# Designing a nanobody against the protease Prp

The target is Prp, a ribosomal processing cysteine protease from Thermovirga; the sequence used may be one domain of it. The binding site lies mostly on beta strands, where aromatic side chains sit among charged ones.

Target sequence: MTNVRIYREGRKIKAIEVEGHSGYDEYGKDIVCSALSTVVQMVELGIREVLKCSGYDVKQDKERGFMGIYLLDSEDCEKAQILLETAAKSLKAIENGYGDYVKVWEVAHND

Starting nanobody: QVQLQESGGGLVQPGGSLRLSCAASGTDSSVNPDGWYRQAPGKERELVASILFNGKAFYAESVEGRFTISRDNVKNTLYLQMNSLKPEDTAMYYCRDADSGSWGQGTQVTVSS

Predicted starting complex, target first:
């Protein structure tokens, strides 16, 4: 099962993490894993090359099926919220279609 | 093979406090537990608290202001301080390391008068 975590601070998404194997199919043929990976990679690409914002960080471990995108507190990348919110909605839609293989978790930090 | 072991659960009265601990057992010291989950009977498992690599903590709305997650990086131990406990907090509590995907065995927390 793949676990997706969405971290919010107030109304803003601060991080999205995707981890684990979906178990839908073998590696390289797993359309659920491919869909999840595509959503997260598209967010990173959009922040880096379309918005040209450097106020984020990425952690990745392909062997363990982990990818995380994090907005840095010291940087302002407000337009990234469009990408992050779109990704969050897409990940929840995948959960709705493949709920035996994907679980989306949401948590918040309120200062 | 790495296993996570929770401890600190038990029976407590409403308004009481408990402190849960999660430590890695096994041969791989690179396991870093980073989240607490819970599952009440007949309910789905839910994420209760998580701590990011930069130390920032995040909580489910139902426990915000009452629970505190922390980590001792020297001992590689994850903690959950649970204050102002309510009957609704009764569940099996599990820790998890997202990198390895490892779950603990769970520790029972029961809040009852």
């Amino acid at each position: 099962m793949t676990n997706v975590r969405i971290y919010r601070e107030g109304r803003k998404i601060k991080a999205i993490e995707v981890e684990g194997h979906s178990g839908y199919d073998e590696y390289g043929k797993d359309i659920v894993c491919s869909a999840l990976s595509t959503v997260v990679q598209m967010v990173e690409l959009g922040i880096r090359e379309v918005l040209k914002c450097s106020g984020y960080d990425v952690k990745q471990d392909k062997e363990r099926g982990f990818m995380g995108i994090y907005l840095l507190d010291s940087e302002d990348c407000e337009k990234a919220q469009i990408l992050l919110e779109t990704a969050a909605k897409s990940l929840k839609a995948i959960e709705n279609g493949y709920g035996d293989y994907v679980k989306v978790w949401e948590v918040a930090h309120n200062d | 093979q790495v296993q996570l072991q929770e401890s600190g659960g038990g029976l407590v009265q409403p308004g009481g406090s408990l402190r849960l601990s999660c430590a890695a057992s096994g041969t791989d010291s690179s396991v870093n537990p980073d989240g607490w989950y819970r599952q009440a009977p007949g309910k789905e498992r839910e994420l209760v608290a998580s701590i990011l690599f930069n130390g920032k903590a995040f909580y489910a709305e139902s426990v915000e202001g009452r629970f505190t997650i922390s980590r001792d990086n020297v001992k590689n131990t994850l903690y959950l301080q649970m204050n102002s406990l309510k009957p609704e907090d009764t569940a099996m509590y599990y820790c998890r390391d997202a990198d390895s995907g490892s779950w603990g065995q769970g520790t029972q927390v029961t809040v009852s008068s």

Computation, rather than measurement, supplies every structure here and every verdict on whether binding rises, falls or holds. Residues are numbered sequentially along each chain, not by an antibody scheme. Each mutant is built on the running best, initially the starting nanobody, and compared with it.

## Alanine 98 to arginine and aspartate 99 to tyrosine

After these CDR3 mutations, how well does the nanobody bind? Probably far less well. Ala98 rested against the target's Glu19 and Asp99 grazed its Arg64, but the mutant cannot be placed reliably. Added bulk and positive charge may suit this arginine-bearing patch poorly, though the pair cannot apportion blame.

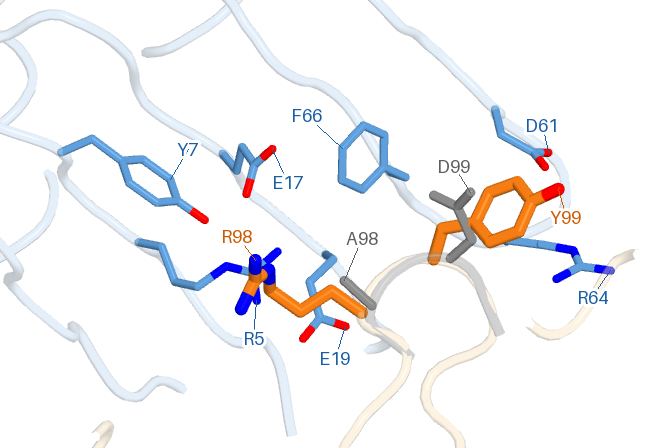
Alanine 98 to arginine and aspartate 99 to tyrosine, with old side chains gray, new ones orange, and target residues including Arg5, Glu19 and Arg64 blue. In every panel, a dashed line is a polar contact in that particular model; only those that persist from model to model count as bonds in the text.

## Phenylalanine 53 to methionine

Would ordering this mutant give me a better binder? No, the prediction is a worse one. In CDR2, Phe53 lay against the target's Lys59 and Tyr70; with methionine, no dependable binding mode emerges. A flexible chain may be a poor substitute for the ring.

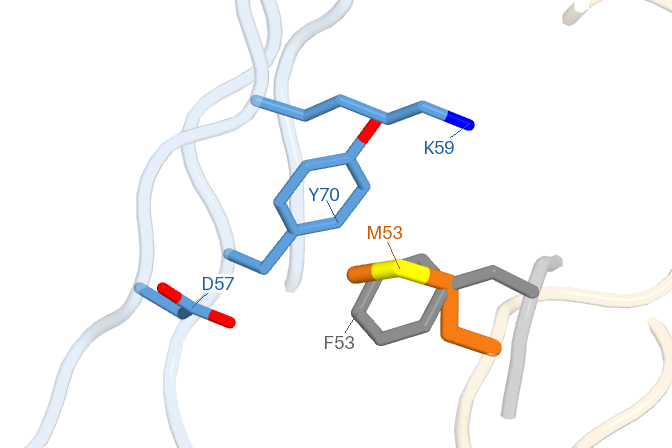
Phenylalanine 53 to methionine, with target Asp57, Lys59 and Tyr70.

## Aspartate 99 to tyrosine

Does this mutant bind more tightly than the running best? No, it is predicted to bind less tightly. Asp99 only brushed the target's Arg64, yet tyrosine leaves the complex uncertain. The loss is milder than with Arg98 alongside, suggesting that the arginine did harm of its own.

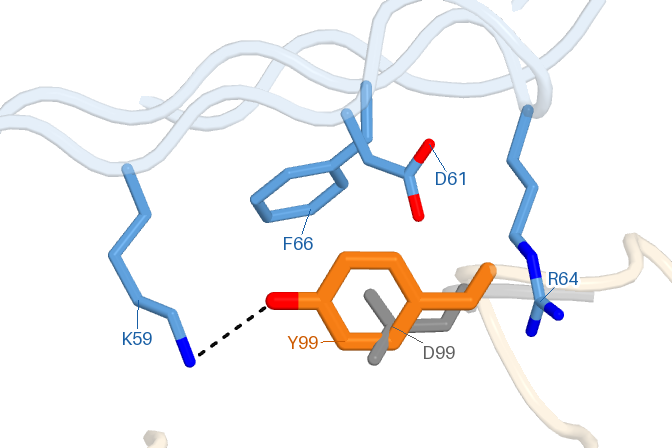
Aspartate 99 to tyrosine, with target Lys59, Asp61, Arg64 and Phe66.

## Alanine 98 to asparagine

How would binding shift with this mutation? It would probably strengthen greatly. Where alanine touched the target's Glu19, Asn98 lies against Arg5 and hydrogen-bonds through its backbone to Arg64. A compact, neutral, polar residue seems to suit these arginines. Although the binder's Phe53 loses touch with Lys59, this becomes the running best.

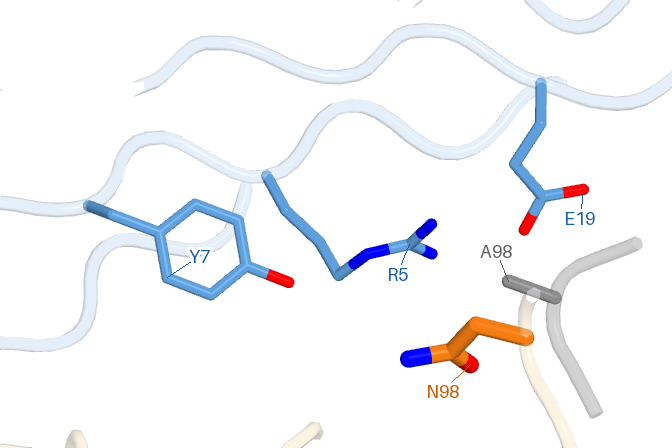
Alanine 98 to asparagine, with target Arg5, Tyr7 and Glu19.

## Serine 50 to aspartate

Does this mutant hold the target more tightly? Seemingly not; its predicted grip loosens sharply. Ser50, in CDR2, sat lightly against the target's Tyr7, and the aspartate version finds no convincing placement. Burying a charge beside that ring may be costly.

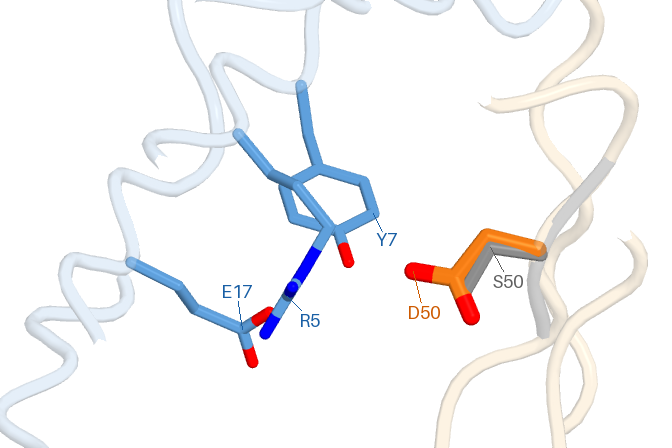
Serine 50 to aspartate, with target Arg5, Tyr7 and Glu17.

## Alanine 57 to phenylalanine and phenylalanine 58 to methionine

How well does the nanobody bind after these CDR2 mutations? Probably much less well. The backbone of Ala57 hydrogen-bonded to the target's His109, while Phe58 nestled among Tyr7, Arg8, Val107, Ala108 and His109. The mutant's position is unresolved, and either crowding at 57 or losing the ring at 58 could be responsible.

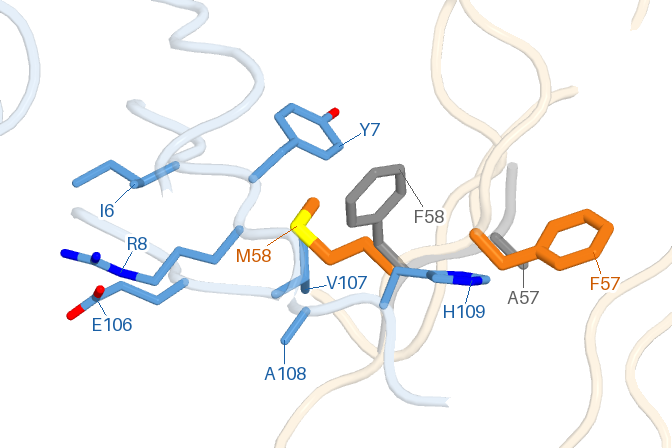
Alanine 57 to phenylalanine and phenylalanine 58 to methionine, with target Tyr7, Arg8, Val107, Ala108 and His109.

## Phenylalanine 53 to leucine

Would ordering this mutant get me a better binder? No, probably an equivalent one. Leu53 touches the target's Lys59 instead of Tyr70. Elsewhere, the binder's Asn54 gains a hydrogen bond to Asp73, while its Tyr37 and Leu47 leave Trp105. The trades seem to balance, so a ring is not essential here, but Phe53 stays.

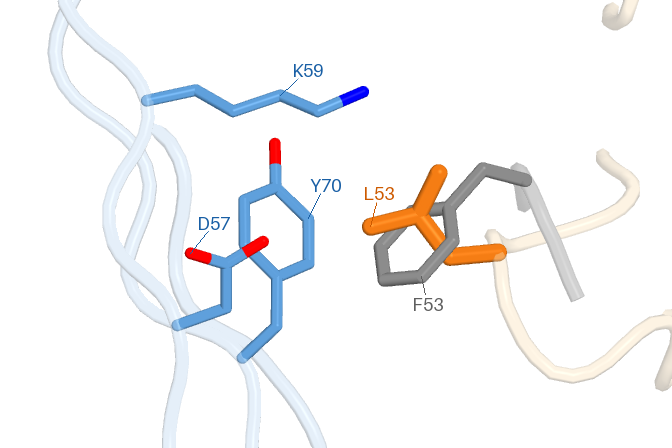
Phenylalanine 53 to leucine, with target Asp57, Lys59 and Tyr70.

## Phenylalanine 58 to leucine

Is this mutant a tighter binder than the running best? No, it is computed to be far weaker. Phe58 reached from the target's Tyr7 and Arg8 across to Val107 through His109, and leucine yields no trustworthy complex. Hydrophobicity alone apparently cannot replace that broad, flat ring.

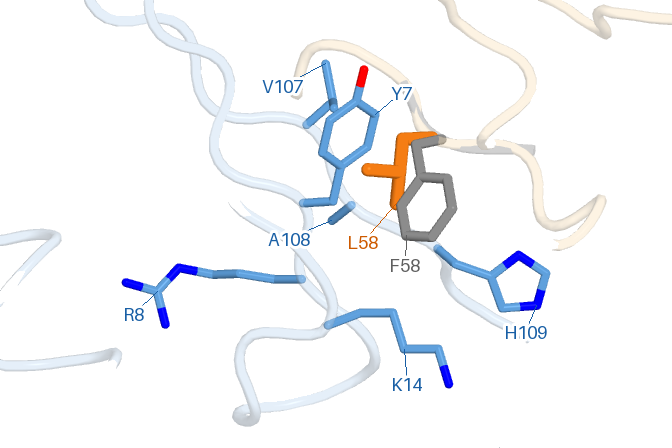
Phenylalanine 58 to leucine, with target Tyr7, Arg8, Val107 and His109.

## Phenylalanine 58 to glutamine

How would binding shift if the nanobody took on this mutation? It would likely weaken greatly. The modelled binder no longer settles on the target. Glutamine can hydrogen-bond, but presumably cannot cover the target's Tyr7 and Val107 as the ring did.

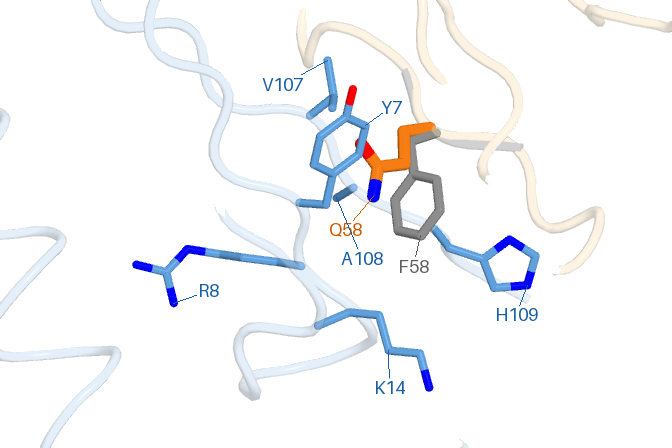
Phenylalanine 58 to glutamine, with target Tyr7, Arg8, Val107 and His109.

## Aspartate 99 to asparagine

Does this mutant grip the target more tightly? Seemingly not; its predicted hold stays similar. A glancing contact with the target's Arg64 becomes a hydrogen bond from the binder's backbone, Asn98 bonds to Arg5, and Phe53 regains Lys59. These additions bring no clear benefit, though the charge at 99 looks dispensable. The running best is unchanged.

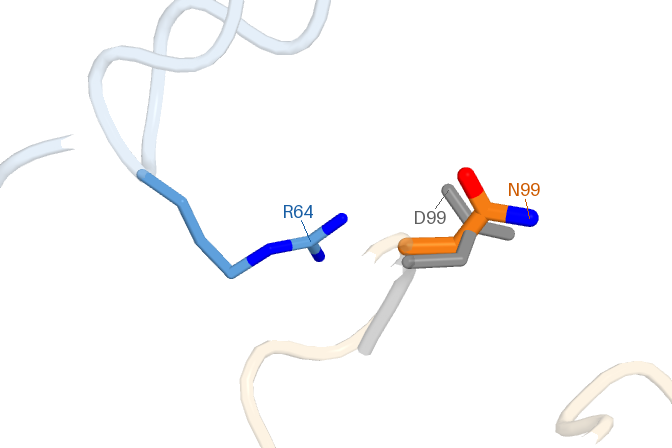
Aspartate 99 to asparagine, with target Arg64.

## Phenylalanine 58 to isoleucine

With this mutation, how well does the nanobody bind? Probably far less well. No reliable arrangement replaces the ring's contacts around the target's Tyr7 and His109. Isoleucine branches close to the backbone and likely lacks the reach to span them.

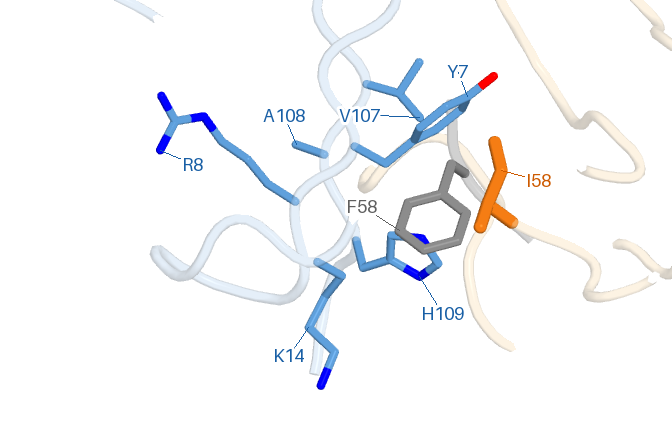
Phenylalanine 58 to isoleucine, with target Tyr7, Arg8, Val107 and His109.

## Phenylalanine 58 to valine and serine 100 to arginine

Would I get a better binder by ordering this mutant? No, a much worse one is expected, and its placement is uncertain. Valine is shorter still than isoleucine, while arginine puts positive charge where Ser100 skimmed the target's Arg64. Earlier mutants suggest losing Phe58 would suffice, so the effect of Arg100 is unknown.

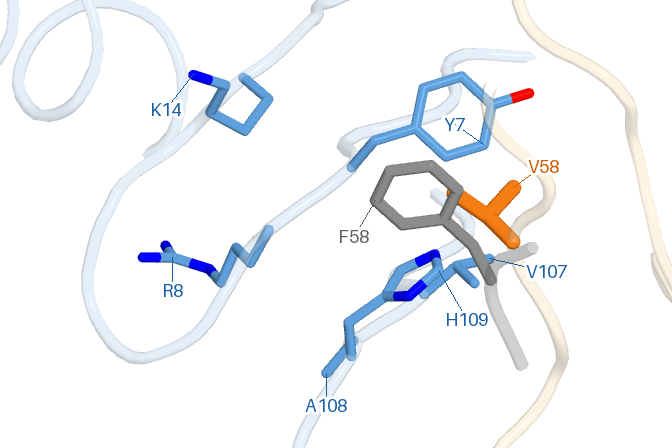
Phenylalanine 58 to valine, with target Tyr7, Arg8, Val107 and His109.

## Asparagine 54 to leucine and aspartate 99 to glutamate

Does this mutant bind more tightly than the running best? No, far less tightly, by prediction. Asn54 lightly touched the target's Lys14 and Asp73, and Asp99 its Arg64. The nanobody now docks differently: Leu54 meets Gln41 and Met42, with backbone hydrogen bonds to Gln41 and Arg48, while Glu99 has no lasting partner. Neither mutation can be singled out.

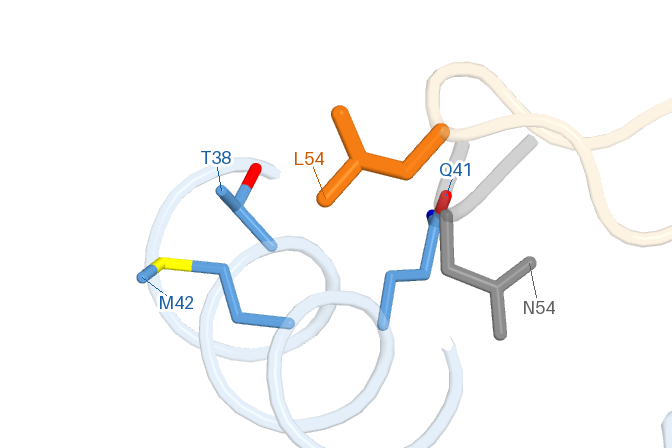
Asparagine 54 to leucine, with target Thr38, Gln41 and Met42.

## Serine 50 to aspartate and phenylalanine 58 to arginine

What would these mutations do to binding? It would likely weaken. Both original residues touched the target's Tyr7. In a different docking arrangement, Asp50 forms a salt bridge with Lys62 and Arg58 hydrogen-bonds to the backbone of Gln60. These new partners may explain why the loss is smaller than with Asp50 alone.

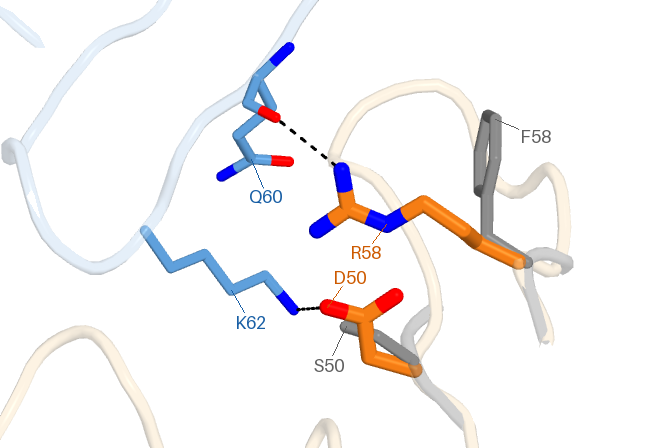
Serine 50 to aspartate and phenylalanine 58 to arginine, with target Gln60 and Lys62.

## Alanine 57 to glycine

Does this mutant hold on more tightly? The prediction says yes. The backbone hydrogen bond to the target's His109 survives, while the binder's Asn54 gains a hydrogen bond to Asp73 and Phe58 extends to Lys14. Glycine's freedom may let CDR2 settle closer. Gly57 joins Asn98 in the running best.

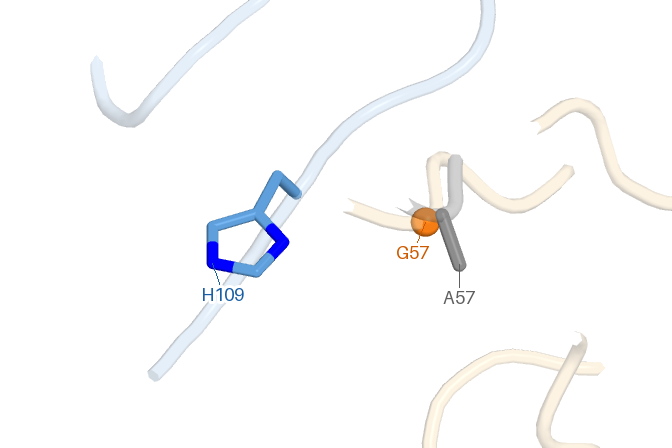
Alanine 57 to glycine, with target His109.

## Asparagine 54 to aspartate and aspartate 99 to glutamine

After these mutations, how well does the nanobody bind? Probably better than before. Position 54 trades its hydrogen bond with the target's Asp73 for a salt bridge to Lys14, despite the nearby like charge of Asp73. Position 99 gives up a salt bridge to Lys59, which it made in the running best, for contact with Phe66 and a backbone hydrogen bond to Arg64. The binder's Glu64 also lets go of Asn110. The credit cannot be divided, and both mutations carry forward.

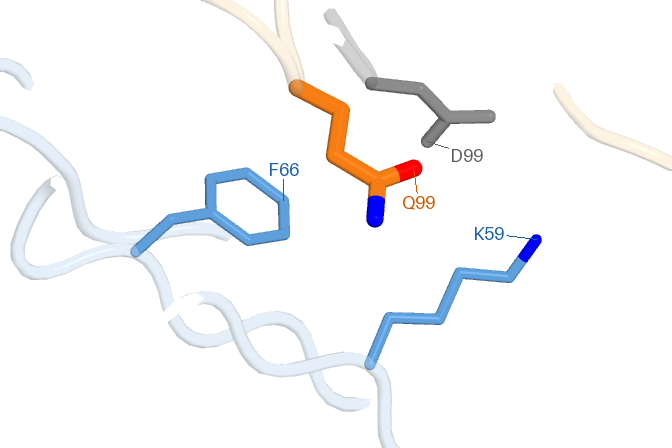
Aspartate 99 to glutamine, with target Lys59 and Phe66.

## Phenylalanine 58 to isoleucine and tyrosine 59 to phenylalanine

Would ordering this mutant give me a better binder? No, probably a far worse one, with no well-defined complex. Tyr59 paired backbone to backbone with the target's Ala108, which phenylalanine could in principle still do. Ile58 was already damaging alone, making the lost ring at 58 the likelier cause.

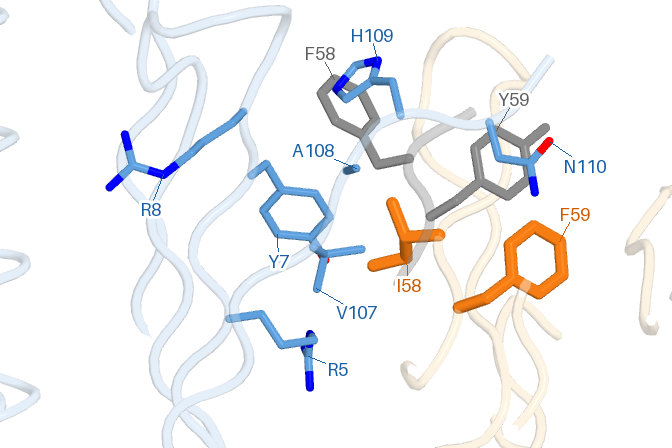
Phenylalanine 58 to isoleucine and tyrosine 59 to phenylalanine, with target Tyr7, Val107, Ala108 and His109.

## Leucine 52 to tryptophan and glycine 101 to arginine

Does this mutant bind more tightly than the running best? No, it is predicted to bind far less tightly. Leu52 touched the target's Tyr7; tryptophan adds Lys14, Ala15 and Tyr70. Gly101 grazed Arg64; arginine bonds to that residue's backbone and forms a salt bridge with Glu19. However, the binder's Phe53 loses Tyr70 and Leu72, and Asp54 loses Lys14. The large ring may displace its neighbours, though neither mutation was tried alone.

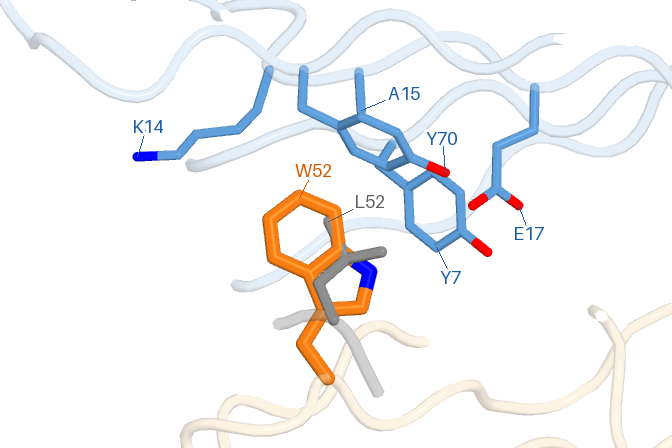
Leucine 52 to tryptophan, with target Tyr7, Lys14, Ala15 and Tyr70.

## The resulting design

The overall best carries asparagine 54 to aspartate, alanine 57 to glycine, alanine 98 to asparagine and aspartate 99 to glutamine. It is predicted to bind far better than the starting nanobody, with a confidently modelled interface.

Final nanobody: QVQLQESGGGLVQPGGSLRLSCAASGTDSSVNPDGWYRQAPGKERELVASILFDGKGFYAESVEGRFTISRDNVKNTLYLQMNSLKPEDTAMYYCRDNQSGSWGQGTQVTVSS

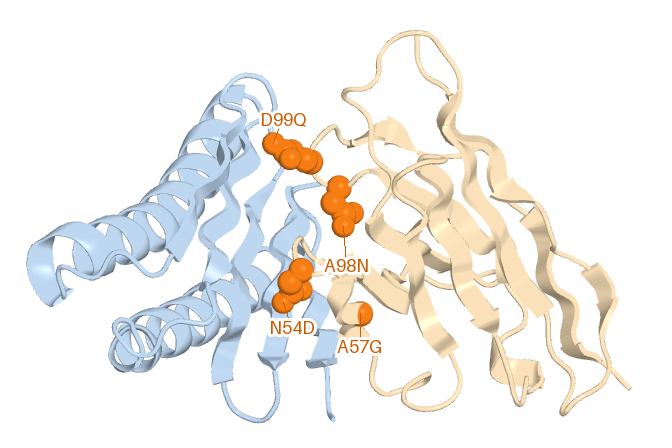
The whole final complex, with the target pale blue, the binder pale orange and side chains that differ from the start as orange spheres.

## What this target wants from a binder

The predictions favor a CDR2 anchored by Phe58, spread across the target's Tyr7, Arg8, Lys14 and Val107 through His109. Every mutant replacing it fared worse, although no other aromatic residue was tried. Beside it, Gly57 and Tyr59 hold His109 and Ala108 through their backbones. Tyr7 appears to suit a small, uncharged Ser50 and a moderately sized Leu52. Position 53 accepts phenylalanine or leucine, but methionine is disfavored.

Around this core, the binder's Asp54 and Lys56 pair with the target's Lys14 and Glu9, while framework residues Tyr37 and Leu47 cover Trp105. In CDR3, Arg96 pairs with Glu19, and the predictions favor neutral polar residues next to the target's Arg5 and Arg64: above all Asn98, and also Gln99, whose gain came together with Asp54.

Avoid aspartate at 50 and tyrosine at 99, and be wary of bulk at 52 or 57 and extra arginines in CDR3, which were tried only in combinations. New contacts alone do not imply better predicted binding, especially when existing ones are lost.